Interviewer: The target is an SH3b domain-containing protein from Paracoccaceae, possibly just one domain of it, and the binder is a nanobody.

The target sequence is: MRPHFAALLALMIATGCSAGSGAVVKGAGPDDLLKLREGPGLDRKIIIGLPDGTRLTRQNCVTTNGKVWCKVFLTDKPGVSGYVSADYLAHR

The starting nanobody is: QVQLVESGGGLVQPGRSLRLSCAASGYTISDDVLAWYRQAPGKQRELVASILTPDIILYADSVKGRFTISRDNGKNTVYLQMNSLKPEDTAVYYCNVGVGKYWGQGTQVTVSS

Predicted complex (target, then binder):
């Protein structure tokens, strides 16, 4: 019994698909992975490279020096998080 | 004069295992992201696995559960244990340090009956 909404309740409704933040890496290329960094900016330390097709959950984005950087975590491994350039994110 | 030297490739039957090693000289890898890529004939090179720490490891979906990347900073070396090999794993495997900074020359892995 999974109510639709039946209730403020609980159900709730974890509509939780907060997946409205779903994203995927696109356009980084085979040798030049999208860099996941500790903070927004090209001068920030690289945590790991993400290949095209990597599924991410996007959180907040900030603009730094005219470039948009988004905080993300790997959808399949949420403990891995950091910042990526929004230029390489597509909606899932 | 940074040098990355891969070893452990070869010809094996499907279902068998190989262990690749990549030893670095002229550069200390202990703080870098390490990775294995592969390139099959006629295809783009693809990431197979990468590791920064034991808690930050990524695998391509096609190898999850079969391949394991590891590092030994004391030997300045990264490894790829490849189990349950399939013909689709046939490729030249390349070691990489620093997200594209240094590349090895590659070692051939061929999985064939």

What is the site like?

Designer: It is a hydrophobic patch of strand bordered by charged loops. Numbering each chain sequentially, the binder's Val33, Ser50, Ile56 and Leu58 start out against the target's Ile48. All structures and binding effects here are model predictions, and experiments might disagree.

Interviewer: Help me understand how I56N/L58W affects recognition.

Designer: Predicted recognition suffers greatly. In CDR2, Ile56 rests on the target's Ile47, Ile48 and Val80, and Leu58 on its Ile48 and Leu74. The mutant cannot be placed reliably. Polar asparagine may suit that greasy surface poorly, but the two mutations aren't separated.

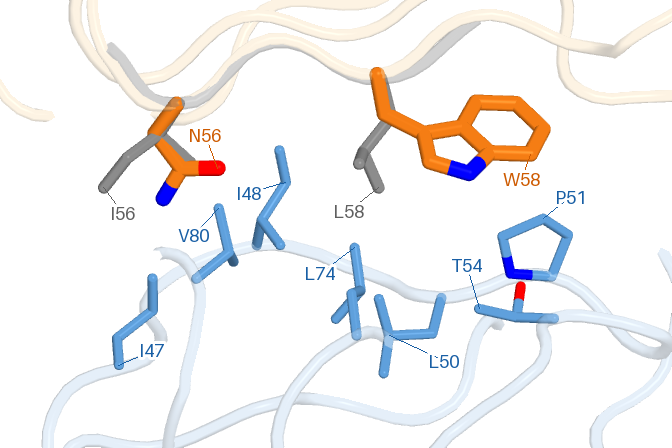
I56N/L58W on the earlier pose, with old side chains gray, new ones orange and target residues, including Ile47, Ile48 and Leu74, blue. In every panel, a dashed line is a polar contact in that particular model; only those that persist from model to model count as bonds in the text.

Interviewer: True or false: I57T/V99L would boost affinity.

Designer: True, predicted affinity rises, making this the parent, the best design so far and the base for further mutations. Thr57 hydrogen-bonds to the target's Lys77, which isoleucine reaches only through backbone. In CDR3, Leu99 trades the target's Lys35 for Ile46, a more natural hydrophobic partner. The binder's Lys64 also gains a salt bridge to the target's Asp76. Either mutation could be responsible.

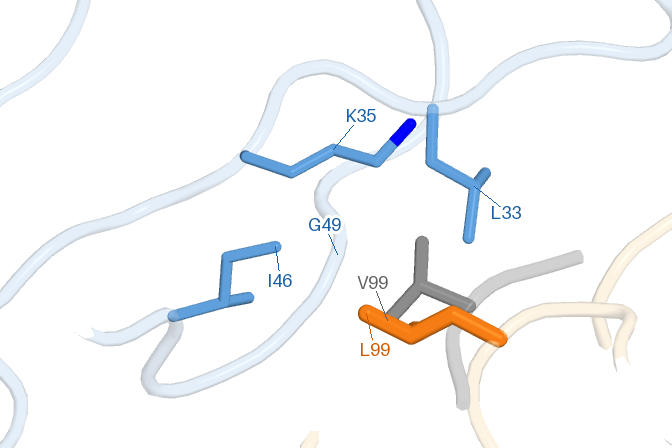
V99L with the target's Lys35 and Ile46.

Interviewer: Characterise the binding outcome of L52R.

Designer: Much improved binding is predicted, and this becomes the parent. Arginine keeps leucine's packing against the target's Ile47 and adds hydrogen bonds to the backbone of Ile46 and Ile47. The binder's Asp31 also forms a salt bridge with the target's Lys45. Those gains apparently outweigh placing arginine's positive charge near that lysine.

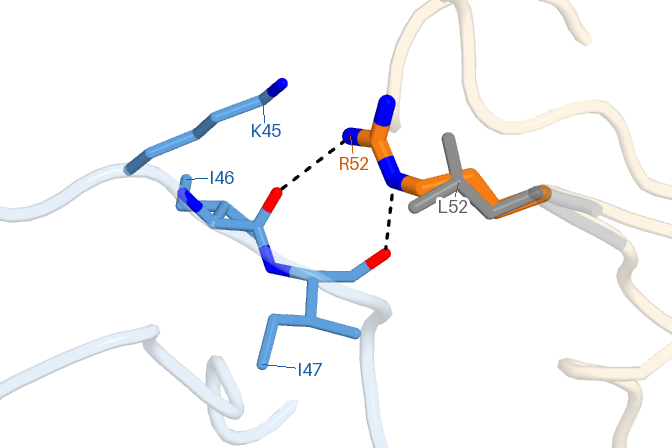
L52R with the target's Lys45, Ile46 and Ile47.

Interviewer: What does S50Y/L99Q do to recognition?

Designer: It falls sharply in the prediction, with no dependable pose. The parent's small Ser50 only grazes the target's Ile48 and Gly49, so tyrosine may be too bulky there. Glutamine also puts a polar group where Leu99 meets the target's Ile46.

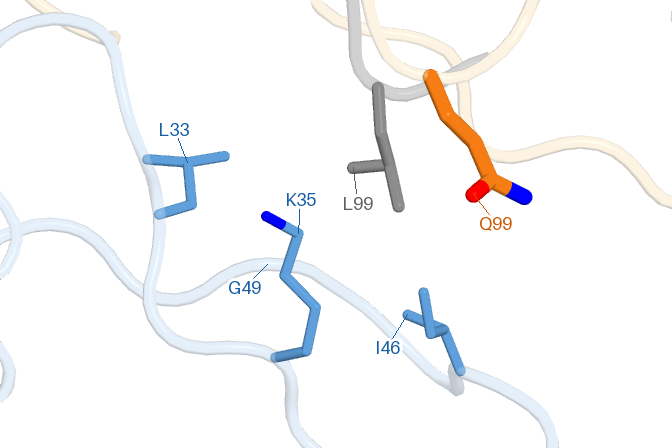
L99Q on the parent's pose, with the target's Lys35 and Ile46.

Interviewer: Would S50V/L58N raise affinity?

Designer: No, expected affinity drops steeply, and the binder's placement becomes uncertain. Valine adds a branch beside the target's Ile48, while asparagine replaces the leucine now lying against its Pro51. I suspect the loss of that hydrophobic side chain, though it isn't isolated.

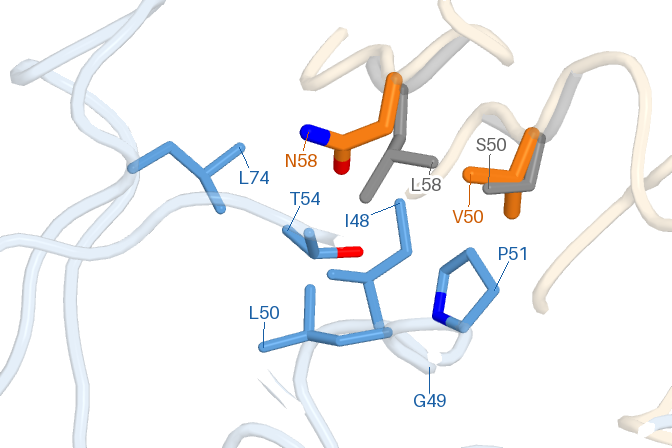
S50V/L58N on the parent's pose, with the target's Ile48, Gly49 and Pro51.

Interviewer: How would you characterise V33I/G100R?

Designer: Predicted binding improves, giving a new parent. In CDR1, Ile33 sits on the target's Ile48 as valine does. Gly100 has no lasting contact, whereas Arg100 lies against the target's Asp31 and hydrogen-bonds to its backbone. The binder's Arg45 loses its salt bridge to that aspartate, so one arginine seems to take over from another.

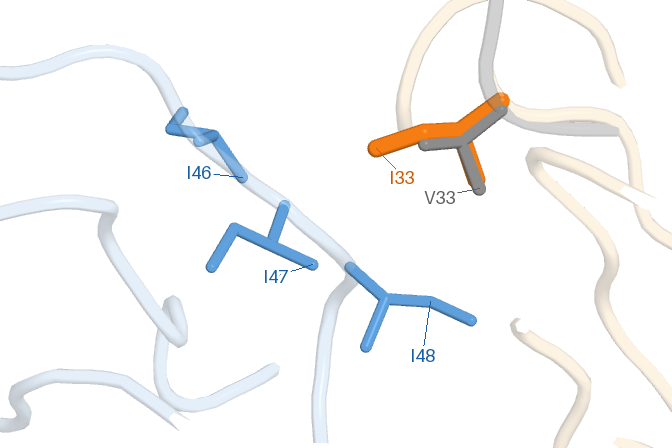
V33I with the target's Ile46, Ile47 and Ile48.

Interviewer: Talk me through R52L/L99E.

Designer: Modelled recognition is far poorer. Leu52 cannot make arginine's hydrogen bonds to the target backbone, and the salt bridge to the target's Lys45 disappears. Glu99 gives up packing on the target's Lys35 and Ile46 and merely brushes the surface, with no salt bridge to Lys35 in return.

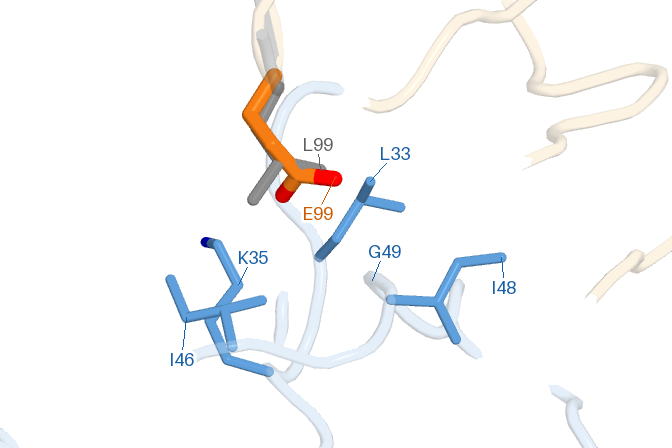
L99E with the target's Leu33, Lys35 and Ile46.

Interviewer: True or false: D55R/L58W would strengthen binding.

Designer: True, as computed, and this is now the parent. Trp58 keeps leucine's contacts with the target's Pro51 and Leu74, drops Leu50, and adds a hydrogen bond to Thr54, which its ring NH makes possible. Binder residue 55 only skims the target's Lys77 and Val80 either way. The contacts point to tryptophan, although the charge reversal could contribute. They also cast more suspicion on asparagine in I56N/L58W.

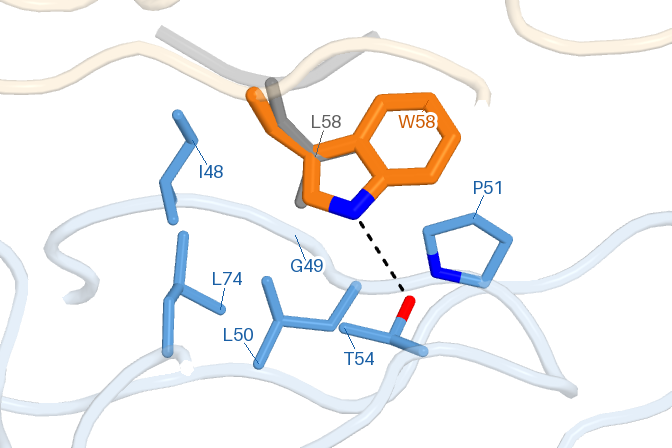
L58W with the target's Pro51, Thr54 and Leu74.

Interviewer: What is the binding outcome of I33V?

Designer: Predicted binding is essentially unchanged, so the parent keeps isoleucine. Both side chains rest on the target's Ile48. The extra carbon seems dispensable, which suggests that G100R supplies the gain in V33I/G100R.

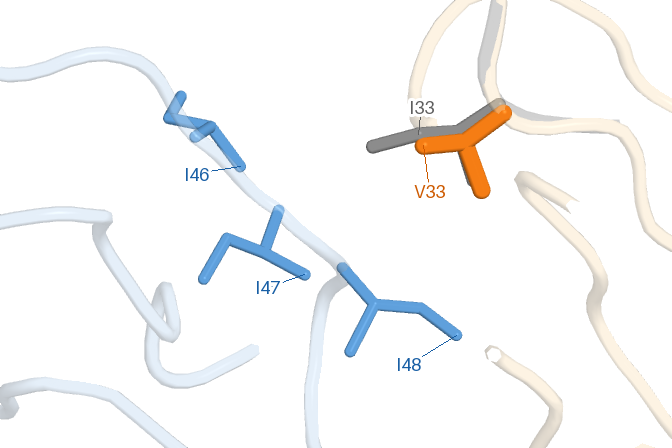
I33V with the target's Ile46, Ile47 and Ile48.

Interviewer: How does I33L/S50I affect recognition?

Designer: It looks about the same in the prediction, and the parent stays. Both binder positions still contact the target's Ile48. The framework's Leu47 picks up the target's Leu33, while Trp58 loses its Leu74. Position 50 can evidently hold a branched side chain, at least in this combination.

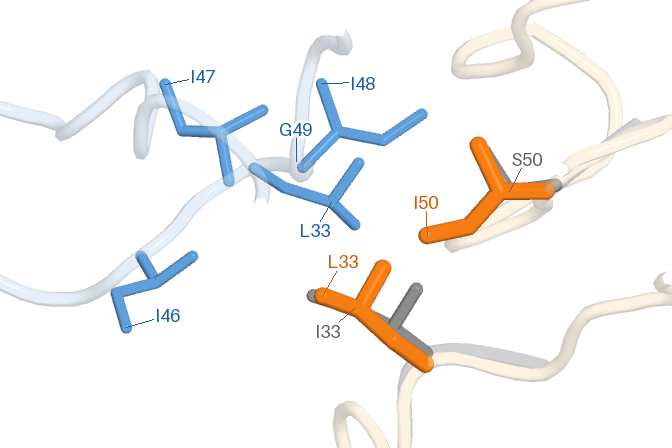
I33L/S50I with the target's Leu33, Ile48 and Gly49.

Interviewer: Would R52K/T57L boost affinity?

Designer: No, predicted affinity goes down. Lys52 retains the positive charge near the target's Lys45 but loses the packing and backbone hydrogen bonds, and the binder's Asp31 loses its salt bridge. Leu57 touches the target's Lys77 without threonine's hydrogen bond. Charge alone doesn't appear to reproduce arginine's role.

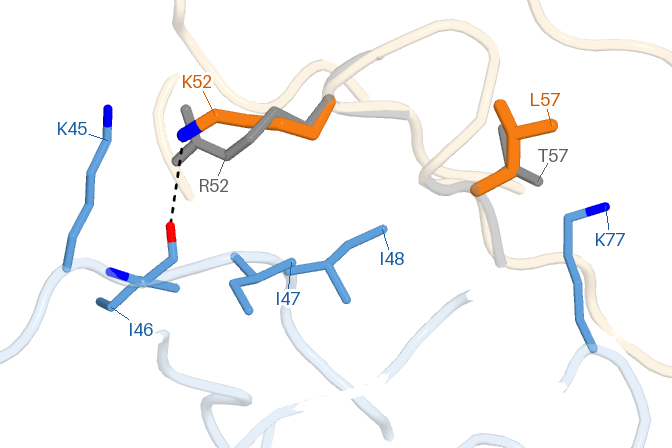
R52K/T57L with the target's Lys45, Ile47 and Lys77.

Interviewer: Characterise R52V/R55P.

Designer: Modelled binding is severely impaired. Val52 still touches the target's Ile47, but the backbone hydrogen bonds and the salt bridge to Lys45 are gone. Pro55 makes no consistent contact and may distort CDR2, where Ser50 and Trp58 also lose packing.

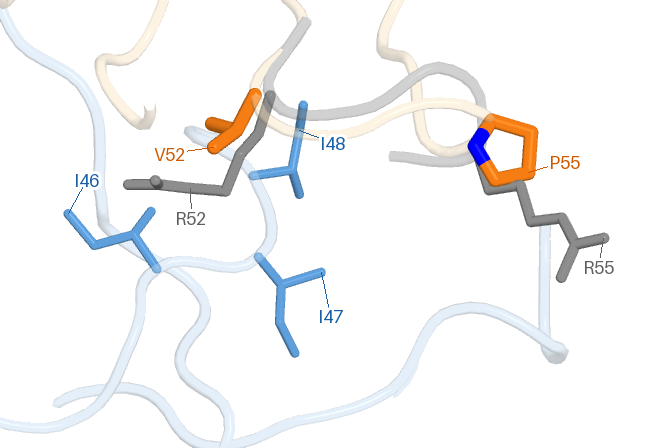
R52V/R55P, with the parent overlaid on the mutant's pose, beside the target's Ile46, Ile47 and Ile48.

Interviewer: Help me understand the effect of R52F/T57Q.

Designer: Predicted recognition suffers badly. Phe52 finds no stable partner, and Gln57 gives up the hydrogen bond to the target's Lys77, only brushing Ile48. The salt bridge to the target's Lys45 vanishes again. An aromatic ring offers bulk without arginine's hydrogen-bond donors.

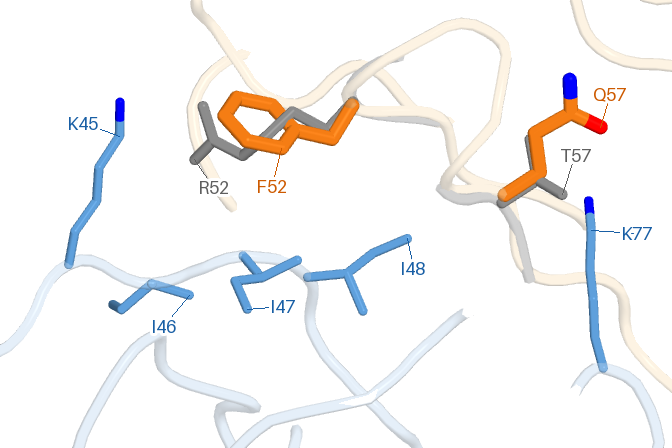
R52F/T57Q with the target's Lys45, Ile47 and Lys77.

Interviewer: True or false: T57L/W58N would raise affinity.

Designer: False; computed affinity falls a long way, and no trustworthy pose emerges. Leucine lacks threonine's hydroxyl for the target's Lys77. Asparagine can hydrogen-bond, but is probably too small and polar to cover the target's Pro51 and Leu74 as tryptophan does.

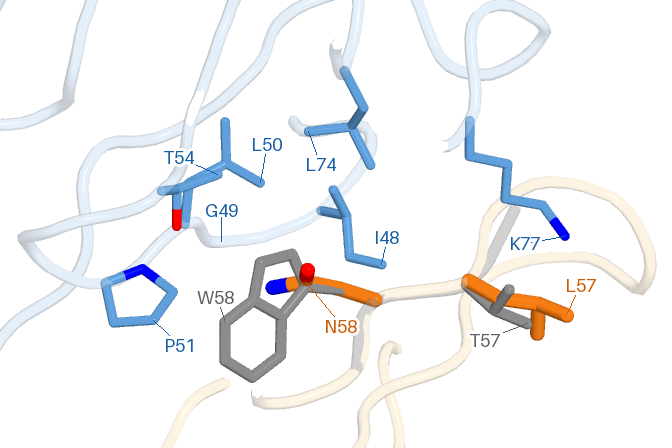
T57L/W58N on the parent's pose, with the target's Pro51, Thr54, Leu74 and Lys77.

Interviewer: What is the outcome of I33M/L99P?

Designer: Predicted binding is much weaker, with the pose unresolved. In the parent, Ile33 meets the target's Ile48 and Leu99 its Ile46. Methionine is longer and more flexible, while proline shortens the reach and constrains CDR3. Either could be the problem.

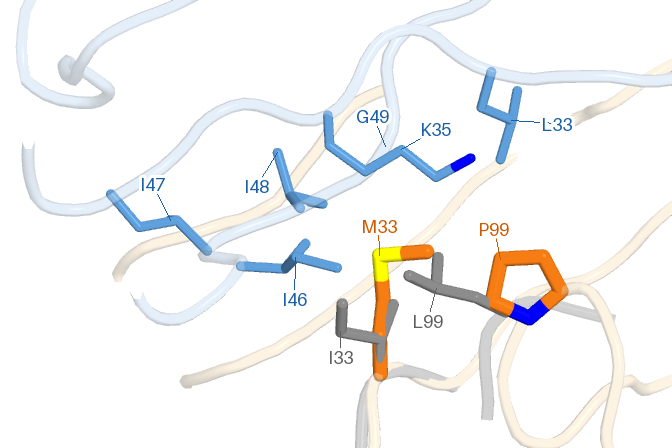
I33M/L99P on the parent's pose, with the target's Ile46 and Ile48.

Interviewer: How does I56V change recognition?

Designer: Expected recognition is essentially the same, so the parent stands. Valine loses contact with the target's Ile47 but keeps Ile48. A smaller hydrophobic side chain, likewise branched next to the backbone, seems sufficient.

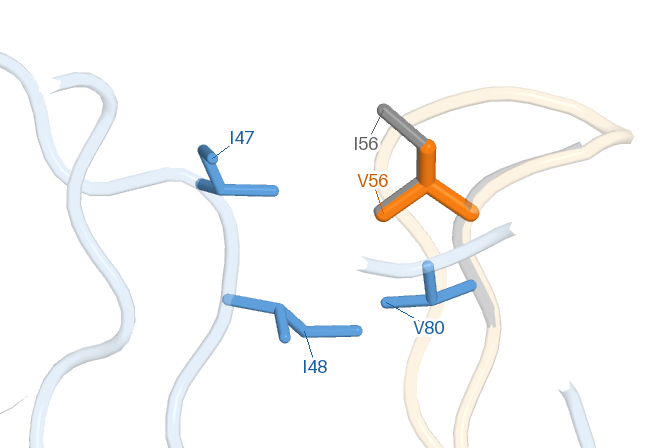
I56V with the target's Ile47, Ile48 and Val80.

Interviewer: Would T28D/I56L increase affinity?

Designer: No, predicted affinity drops heavily. Binder position 28 has no regular target contact before or after. Leu56 keeps the target's Ile47 and gains Val80 but leaves Ile48. Ser50 also loses Ile48, and the salt bridge to the target's Lys45 breaks. Alongside I56V, this suggests Ile48 is the more important partner, though Asp28 might act indirectly.

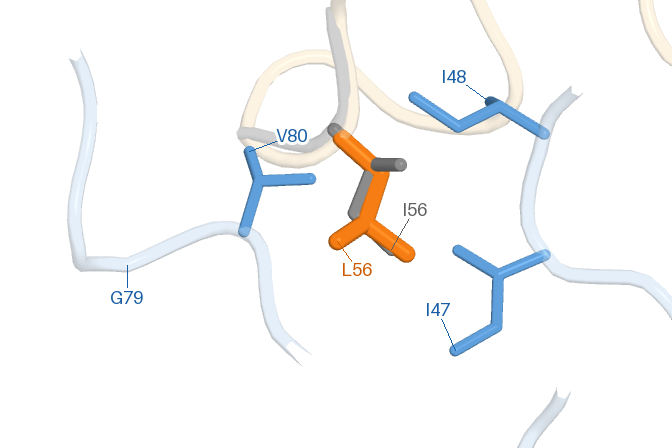
I56L with the target's Ile47, Ile48 and Val80.

Interviewer: Characterise the binding outcome of R52H/W58F.

Designer: Greatly impaired binding is predicted, without a reliable placement. Histidine is probably too short for arginine's bonds to the target backbone. Phenylalanine stays aromatic but cannot hydrogen-bond to the target's Thr54.

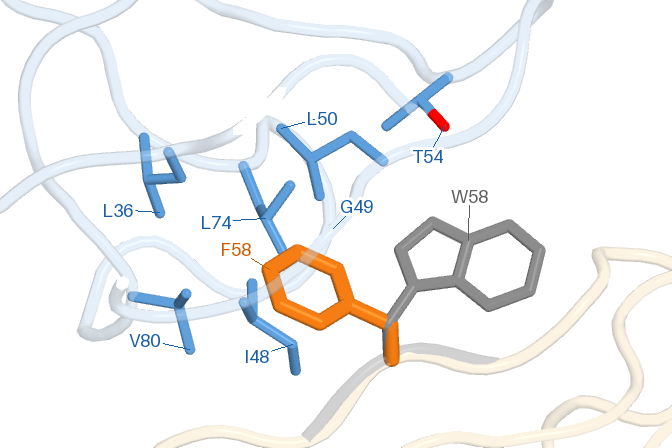
W58F on the parent's pose, with the target's Leu50, Thr54 and Leu74.

Interviewer: Which design comes out best?

Designer: The one carrying V33I/L52R/D55R/I57T/L58W/V99L/G100R. It is predicted to bind far better than the start, and its interface is modelled with confidence.

Its sequence is: QVQLVESGGGLVQPGRSLRLSCAASGYTISDDILAWYRQAPGKQRELVASIRTPRITWYADSVKGRFTISRDNGKNTVYLQMNSLKPEDTAVYYCNVGLRKYWGQGTQVTVSS

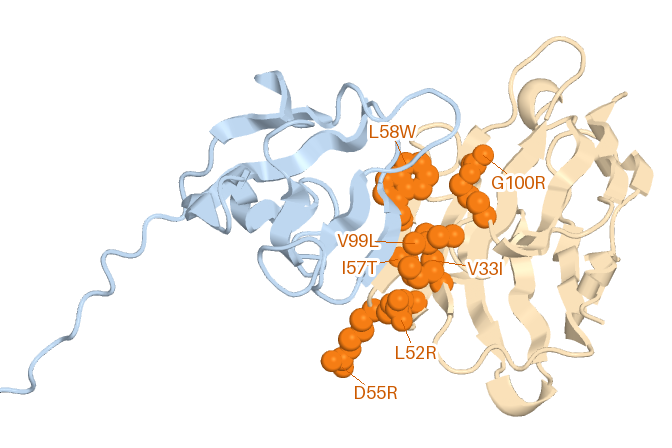
The final complex, with the target pale blue, the binder pale orange and side chains that differ from the start as orange spheres.

Interviewer: So what does this target want from a binder?

Designer: The predictions favor hydrophobic cover over its central strand, surrounded by hydrogen bonds. The clearest preference is arginine at binder position 52, bonding to the backbone of the target's Ile46 and Ile47, accompanied by a salt bridge from the binder's Asp31 to the target's Lys45. Over the target's Ile48, they favor isoleucine or valine at 56 and a branched hydrophobic residue at 33, with serine or, alongside Leu33, isoleucine at 50.

From paired mutations, they also favor the binder's Thr57 for the target's Lys77, Trp58 for Pro51, Leu74 and Thr54, Leu99 for Ile46, and Arg100 for the target's Asp31.

They argue against replacing Arg52, even with lysine. They also disfavor asparagine at 56 or 58, leucine at 56, tyrosine at 50, and polar residues or proline at 99, though each of these comes with a second mutation that may share the blame.